# Redesigning a minibinder for a YbhB/YbcL family protein

Our target is the YbhB/YbcL family Raf kinase inhibitor-like protein from a Gemmatimonadota bacterium.

Here is its sequence: MKGAPPLAIALALSTWACGNDDPTGVVTPCADDVGRVSVTVGAGLQPVIDWEPDCAVAFVLIEEGASDVWSVGTDPPGTTDIGDPDLVNLILPPVTFGVVPDGVDEFQAPEPLQAGHTYEVVLWRSPPGSTADCMSIAFGGCLMAVHEFFR

And here is our starting minibinder: GVTQRDLFYELRDLRTLRKENGVSEDVVLELAGDKANAKGKSLEELYDILVEVKAKLEAYIAERNAQ

Modelled complex:
């Protein structure tokens, strides 16, 4: 049996698919001049969450009232230069509810979405170290979206 | 030290406090004053400002509720 050679080809394709096509995670047009993004939430109980313009974000939170339903975000080691938005804003649309994007942490494991319930999608970028326009203090200096959806 | 996760959950907590008490974002901006400008601040500085603004919001809510 000589099945090993196909694995080498598959590994090469897997390496290519692992991010040589521009998985940098940062969309430059959104860094400082975009105040907010428009969110769409797909159908079903594991919806696709998409937004436009497709700004990279650092934190995706789904809430019901004050309760975390699901959250993912970047949490780099304390030695990371968090003033570099390219190192911390790693989440690009679309994001499927309950599916953790590559390179980020799941802060709150997903609770099942329930019919008849209202939820909120909240998107944050990490504050830029260099712009006054990203004001995190007003609860949304770098707040990119708050979007209610009903199931 | 302060992590990015710490910052985001402090932001979330401030937003929750505001929403549950019917306070507008404009009030929070006014309470923050000059500290609303995030430019050039470290993660720890931003976190400390959020804690301070949250305390001011708590005081505002307490004062409003006493009227």
């Amino acid at each position: 049996m000589k099945g090993a050679p196909p694995l080498a080809i598959a590994l090469a394709l897997s390496t290519w698919a692992c991010g040589n096509d521009d998985p940098t995670g940062v969309v430059t047009p959104c860094a400082d001049d975009v105040g907010r993004v428009s969110v769409t939430v797909g159908a079903g109980l594991q919806p696709v969450i998409d937004w436009e313009p497709d700004c990279a974000v650092a934190f995706v939170l789904i809430e019901e009232g004050a309760s975390d339903v699901w959250s993912v975000g970047t949490d780099p080691p304390g030695t990371t230069d968090i003033g570099d938005p390219d190192l911390v804003n790693l989440i690009l649309p679309p994001v499927t509810f309950g599916v953790v994007p590559d390179g980020v942490d799941e802060f709150q494991a997903p609770e099942p979405l329930q019919a008849g319930h209202t939820y909120e999608v909240v998107l944050w970028r990490s504050p830029p170290g260099s712009t006054a326009d990203c004001m995190s203090i007003a609860f949304g200096g770098c707040l990119m979206a708050v979007h209610e959806f009903f199931r | 030290g302060v992590t990015q996760r710490d910052l985001f959950y402090e932001l979330r907590d401030l937003r929750t406090l505001r929403k549950e008490n019917g306070v507008s974002e404009d009030v929070v901006l006014e309470l923050a004053g000059d500290k609303a400008n995030a430019k050039g601040k470290s993660l720890e500085e931003l976190y400390d400002i959020l804690v301070e603004v949250k305390a001011k919001l708590e005081a505002y809510i307490a004062e409003r509720n006493a009227q």

Every structure and change in binding we discuss is a computer's prediction rather than a laboratory observation.

## 1. R5M+A32V

Our first mutant, R5M+A32V, ranks far lower than the starting design, which remains our reference, the best design so far. Binder R5, in helix 1, lies against target D75 and F107 and hydrogen-bonds to D75 through its backbone, while binder A32 has no consistent partner. The mutant cannot be placed reliably on the target. Losing a positive charge beside an aspartate may be the cause, but we cannot separate the two substitutions.

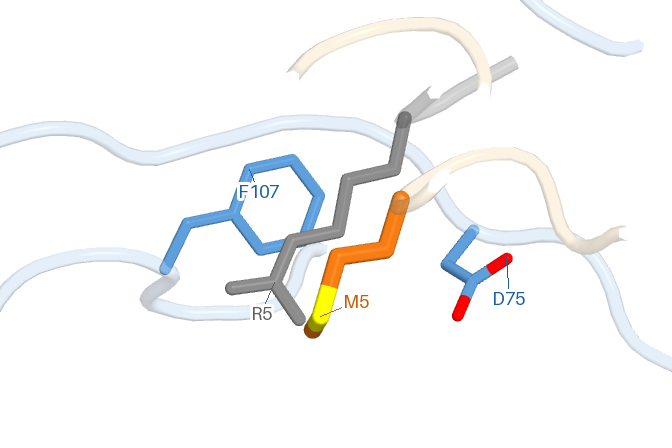
R5M near target D75 and F107, with the old side chain gray, the new one orange and target residues blue. The close-ups each come from a single predicted structure, whose polar contacts are dashed; the text goes by what most predictions agree on, which may be fewer bonds.

## 2. E20M

E20M leaves predicted affinity about the same. The binder's glutamate only grazes target A66, and methionine finds no lasting contact, so little seems to be at stake. We keep the reference.

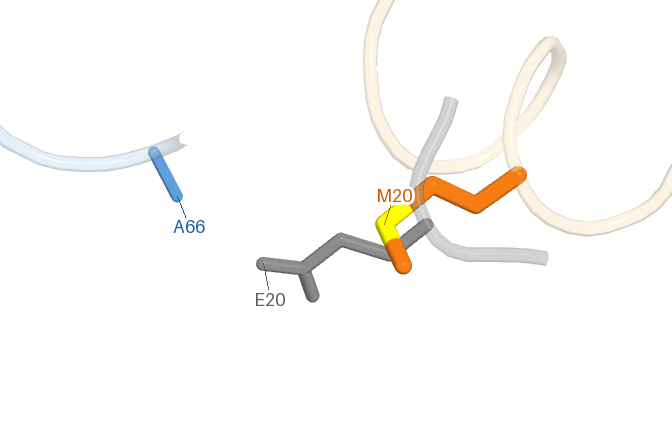
E20M beside target A66.

## 3. K39E

With K39E, the ranking hardly moves. This binder loop lysine brushes target T131, and the glutamate has no regular partner, which may be why reversing the charge is tolerated. The reference stands.

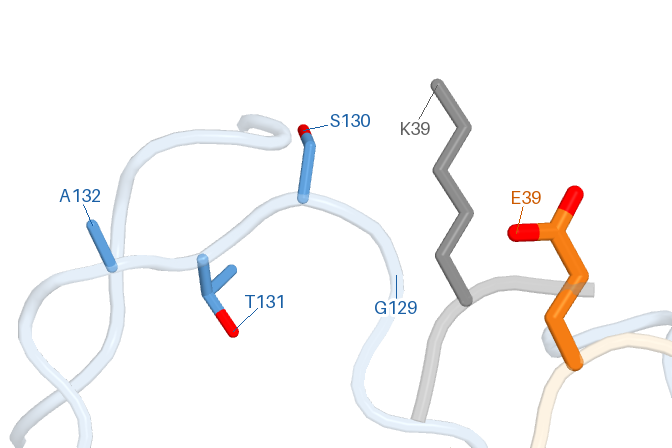
K39E near target G129 through A132.

## 4. R5Y+R18L

R5Y+R18L is less likely to bind, by the model, and we set it aside. No dependable binding arrangement emerges. Binder R18 has no stable target contact, so suspicion falls on position 5: tyrosine could in principle pair with the ring of target F107, but it offers D75 no positive charge.

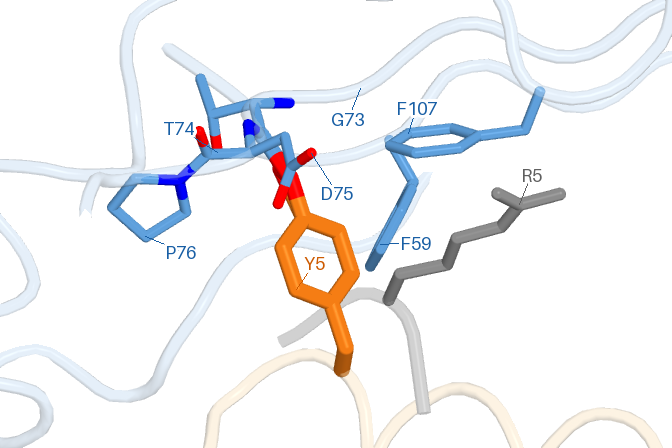
R5Y among target residues including F59, D75 and F107.

## 5. E25Q

E25Q ranks about level with the reference and is not kept. In binder helix 2, glutamine makes a hydrogen bond to target S136 where glutamate had no steady contact. Meanwhile, binder L14 loses its packing against target F139, so perhaps the gain and loss cancel.

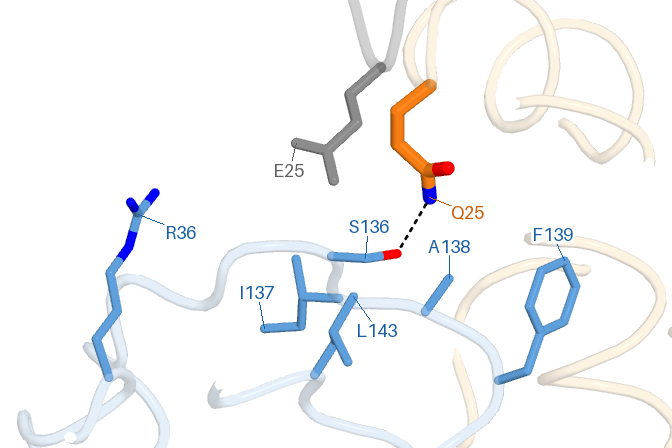
E25Q with nearby target residues, including S136 and F139.

## 6. Y9F+K39Q

Y9F+K39Q is expected to leave affinity essentially unchanged, so the reference stays. Without its hydroxyl, binder residue 9 loses hydrogen bonds to target D68 and S71; it also leaves F59 but still meets F107. Binder R12 trades its salt bridge with target D68 for a hydrogen bond to the A66 backbone, and binder Q39 has no regular partner. The hydroxyl appears dispensable.

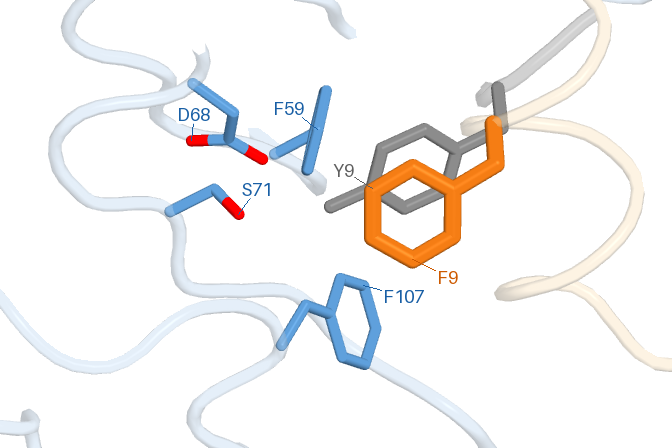
Y9F with target F59, D68, S71 and F107.

## 7. L11H+R15L

L11H+R15L is predicted to destabilize the complex, and we drop it. Binder L11 only skims target W124 and F139, whereas histidine hydrogen-bonds to W124 and S136 and rests against I137. The binder shifts, and its E25 gains a hydrogen bond to the target's I137 backbone.

Now consider the cost. Binder R15 forms salt bridges with target E63 and E120 and lies against W124 and V146; leucine reaches only L143. The new hydrogen bonds probably cannot make up for an arginine that suits both acidic and nonpolar neighbors.

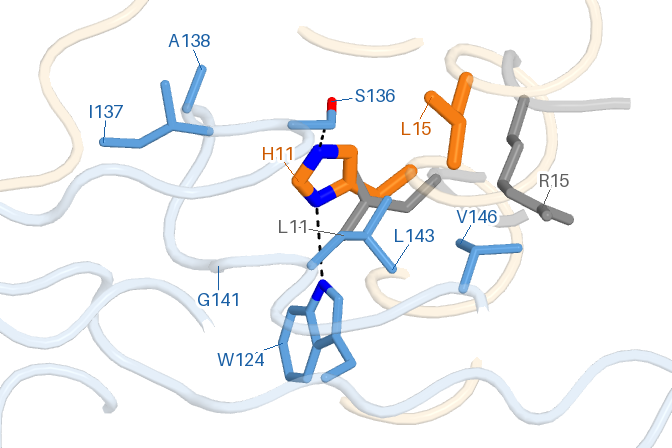
L11H+R15L near target W124, S136, I137, L143 and V146.

## 8. T16F+K19R+K39E

T16F+K19R+K39E ranks higher and becomes the reference. Binder T16 scarcely reaches target E63 and A66, but phenylalanine settles against G65 and A66, small loop residues that leave room for a ring. Binder R19 preserves the salt bridge to target E120, and binder R12 gains a hydrogen bond to the target's A66 backbone. K39E adds no steady contact and was neutral alone, so the benefit probably comes from position 16, 19 or both.

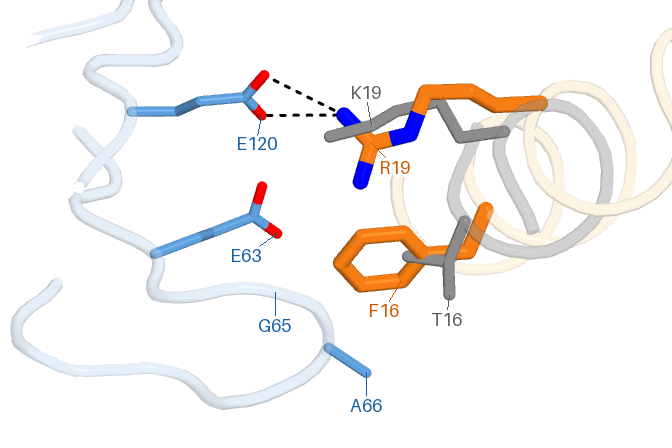
T16F+K19R with target E63, G65, A66 and E120.

## 9. R18Q+E39K

By the model, R18Q+E39K is about as likely to bind as the reference, which we retain. Neither binder position engages the target consistently, before or after. Position 39 seems to accept either charge.

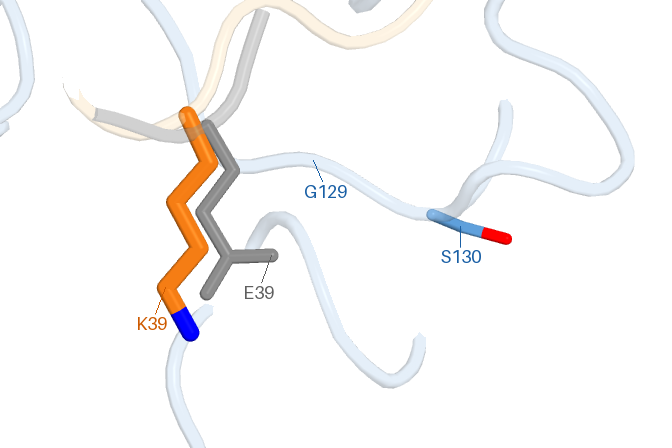
E39K near target G129 and S130.

## 10. R5K

R5K is expected to reduce affinity, so arginine stays in the reference. Lysine keeps the charge and the backbone hydrogen bond to target D75, and it lies against D75 and F107. However, arginine's hydrogen bond to the F107 backbone disappears. Elsewhere, binder Q4 gains a hydrogen bond to target S126, while binder L14 and A36 lose their packing against target F139. Either loss could explain the result.

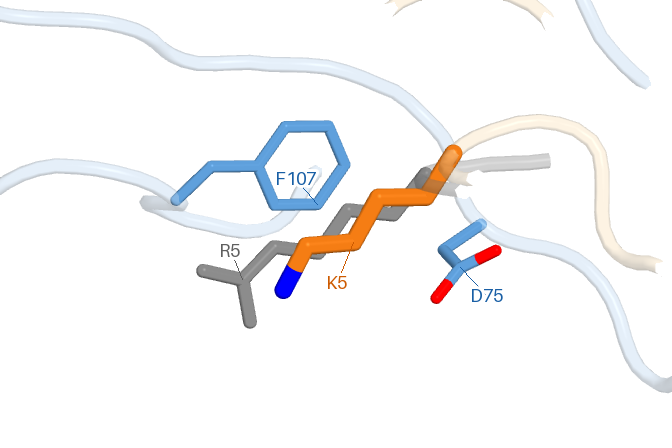
R5K beside target D75 and F107.

## 11. Q4H+R5K

Q4H+R5K ranks far lower and is discarded. In the reference, binder Q4 hydrogen-bonds with target T74 and D75 and nestles against P76 and V88; the mutant has no trustworthy placement. Since the drop exceeds that of R5K alone, histidine seems to add harm, perhaps because its rigid ring fits this target loop less well than a flexible glutamine.

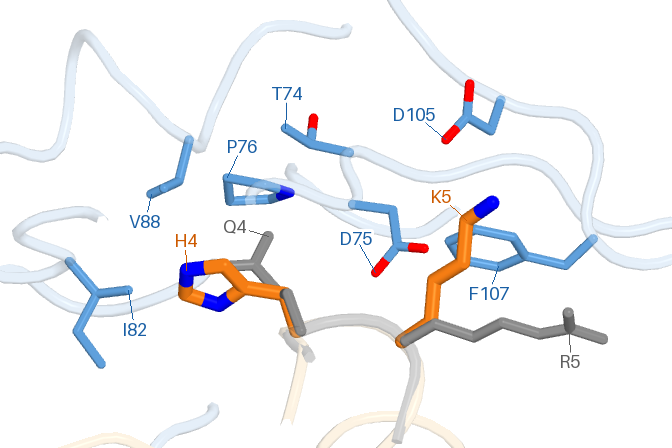
Q4H+R5K, laid onto the earlier design's pose, near target T74, D75, P76, V88 and F107.

## 12. Y9L

Y9L is predicted to stabilize the complex, giving us a new reference. Leucine retains target F107 but gives up tyrosine's contacts with F59, D68 and S71. Binder R12 now packs against target D68, though it loses its E63 salt bridge and A66 hydrogen bond, and binder F16 reaches target L61 and S67. Recall that the mutant with phenylalanine here was neutral. A smaller nonpolar side chain may let its neighbors fit more closely.

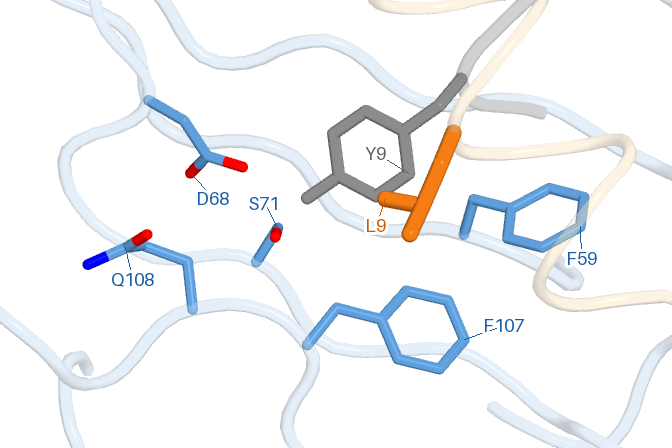
Y9L with target F59, D68, S71, F107 and Q108.

## 13. R5K+E20A

R5K+E20A is expected to enhance affinity, and both substitutions enter the reference. Binder K5 keeps arginine's contacts with target D75 and F107. Binder A20 only grazes target A66, where glutamate had come to rest, and binder L43 gains contact with target T80.

Why does this differ from R5K alone? By this point R5 no longer bonds to the target's F107 backbone, so lysine may have less to lose. Removing E20 might also ease repulsion from the acidic target surface. The contacts do not settle which substitution helps.

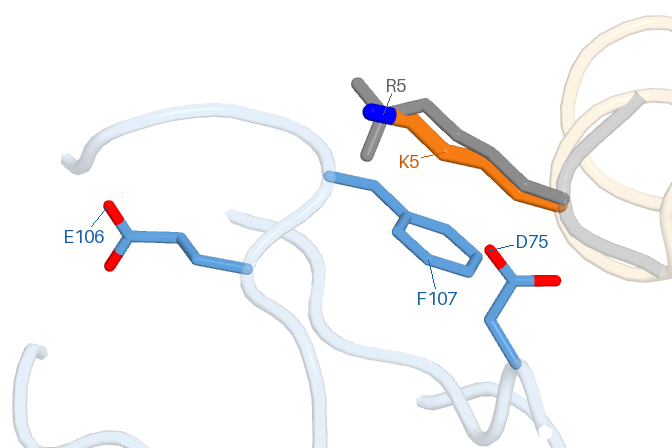
R5K with target D75, E106 and F107.

## 14. K5E+F8R

The model makes K5E+F8R far less likely to bind, and the reference holds. We get no reliable complex to inspect. Glutamate would put a negative charge beside target D75, while arginine would bring charge to where binder F8 covers nonpolar target A58 and F59. Either mismatch could be responsible.

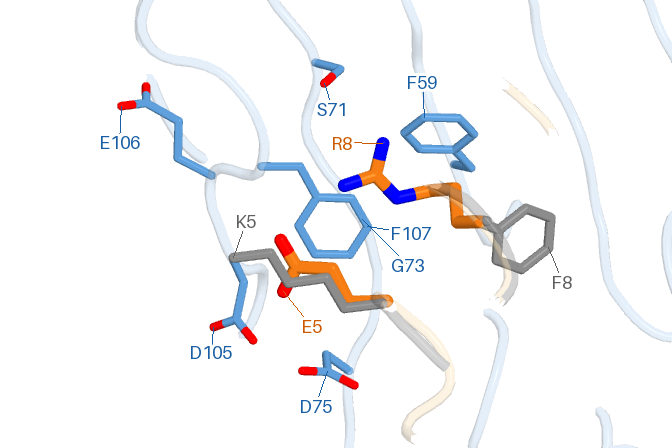
K5E+F8R, laid onto the earlier design's pose, near target F59, D75 and F107.

## 15. F8I+L43H

F8I+L43H is predicted to destabilize the complex greatly, so we leave it behind. Its position on the target is uncertain. Isoleucine is nonpolar but may not replace the binder's broad ring against target A58 and F59. Histidine, in helix 3, adds polarity where leucine meets target T80 and I82. We cannot apportion the blame.

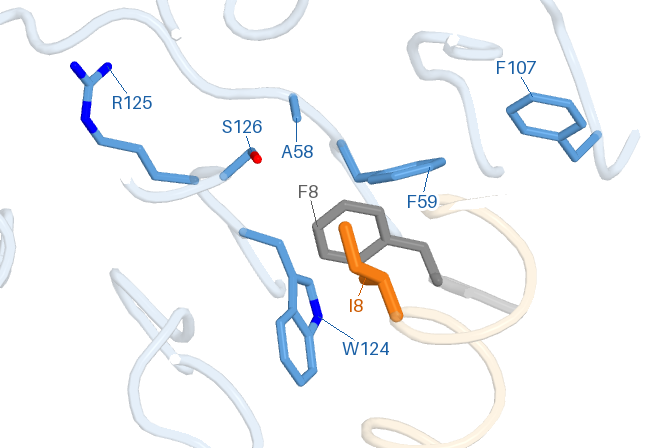
F8I among target residues including A58, F59 and W124.

## 16. L9R+E25G

L9R+E25G is expected to reduce affinity sharply and is not adopted. No convincing bound structure emerges. Arginine puts a long, charged side chain where binder L9 meets target F107. Glycine removes the binder side chain that now hydrogen-bonds to target S136, and it tends to loosen helices. Both could contribute.

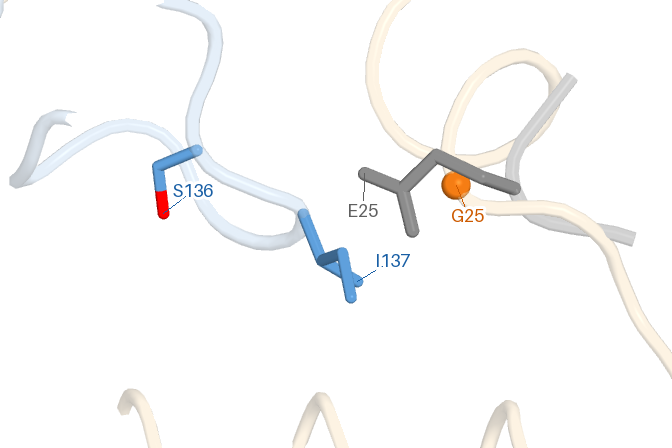
E25G beside target S136 and I137.

## What this target wants from a binder

The best design is mutant 13, which carries R5K+Y9L+T16F+K19R+E20A+K39E relative to the start. It ranks far higher than the starting design, and its interface is predicted with confidence.

Here is its sequence: GVTQKDLFLELRDLRFLRRANGVSEDVVLELAGDKANAEGKSLEELYDILVEVKAKLEAYIAERNAQ

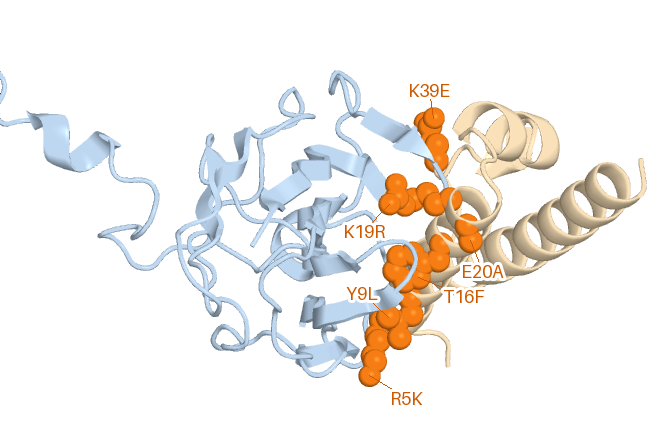
The final complex, with the target pale blue, the binder pale orange and side chains that differ from the start as orange spheres.

The predictions favor an interface built around binder helix 1. At one end, they favor glutamine at 4 and a positive side chain at 5 beside target D75, with the choice of arginine or lysine depending on context. Next come phenylalanine at 8 against target A58 and F59, and a compact leucine at 9 against target F107, the only substitution to improve the ranking alone. Further along, arginines at 12, 15 and 19 pair with target D68, E63 and E120, while phenylalanine at 16 covers the target surface around A66.

The rest of the binder supplies nonpolar support: V28, A32, A36, L46, I49, L50 and V53 join L11 and L14 around target F139, and binder L43 meets target T80 and I82. Binder E25 adds a hydrogen bond to target S136, whereas position 39 seems free to vary.

The predictions argue against histidine at 4, losing the positive charge at 5 or 15, introducing charge at 8 or 9, and disturbing the packing at 8 and 43, although these warnings all come from paired substitutions. Overall, they favor matched charges and close nonpolar packing over simply adding hydrogen bonds.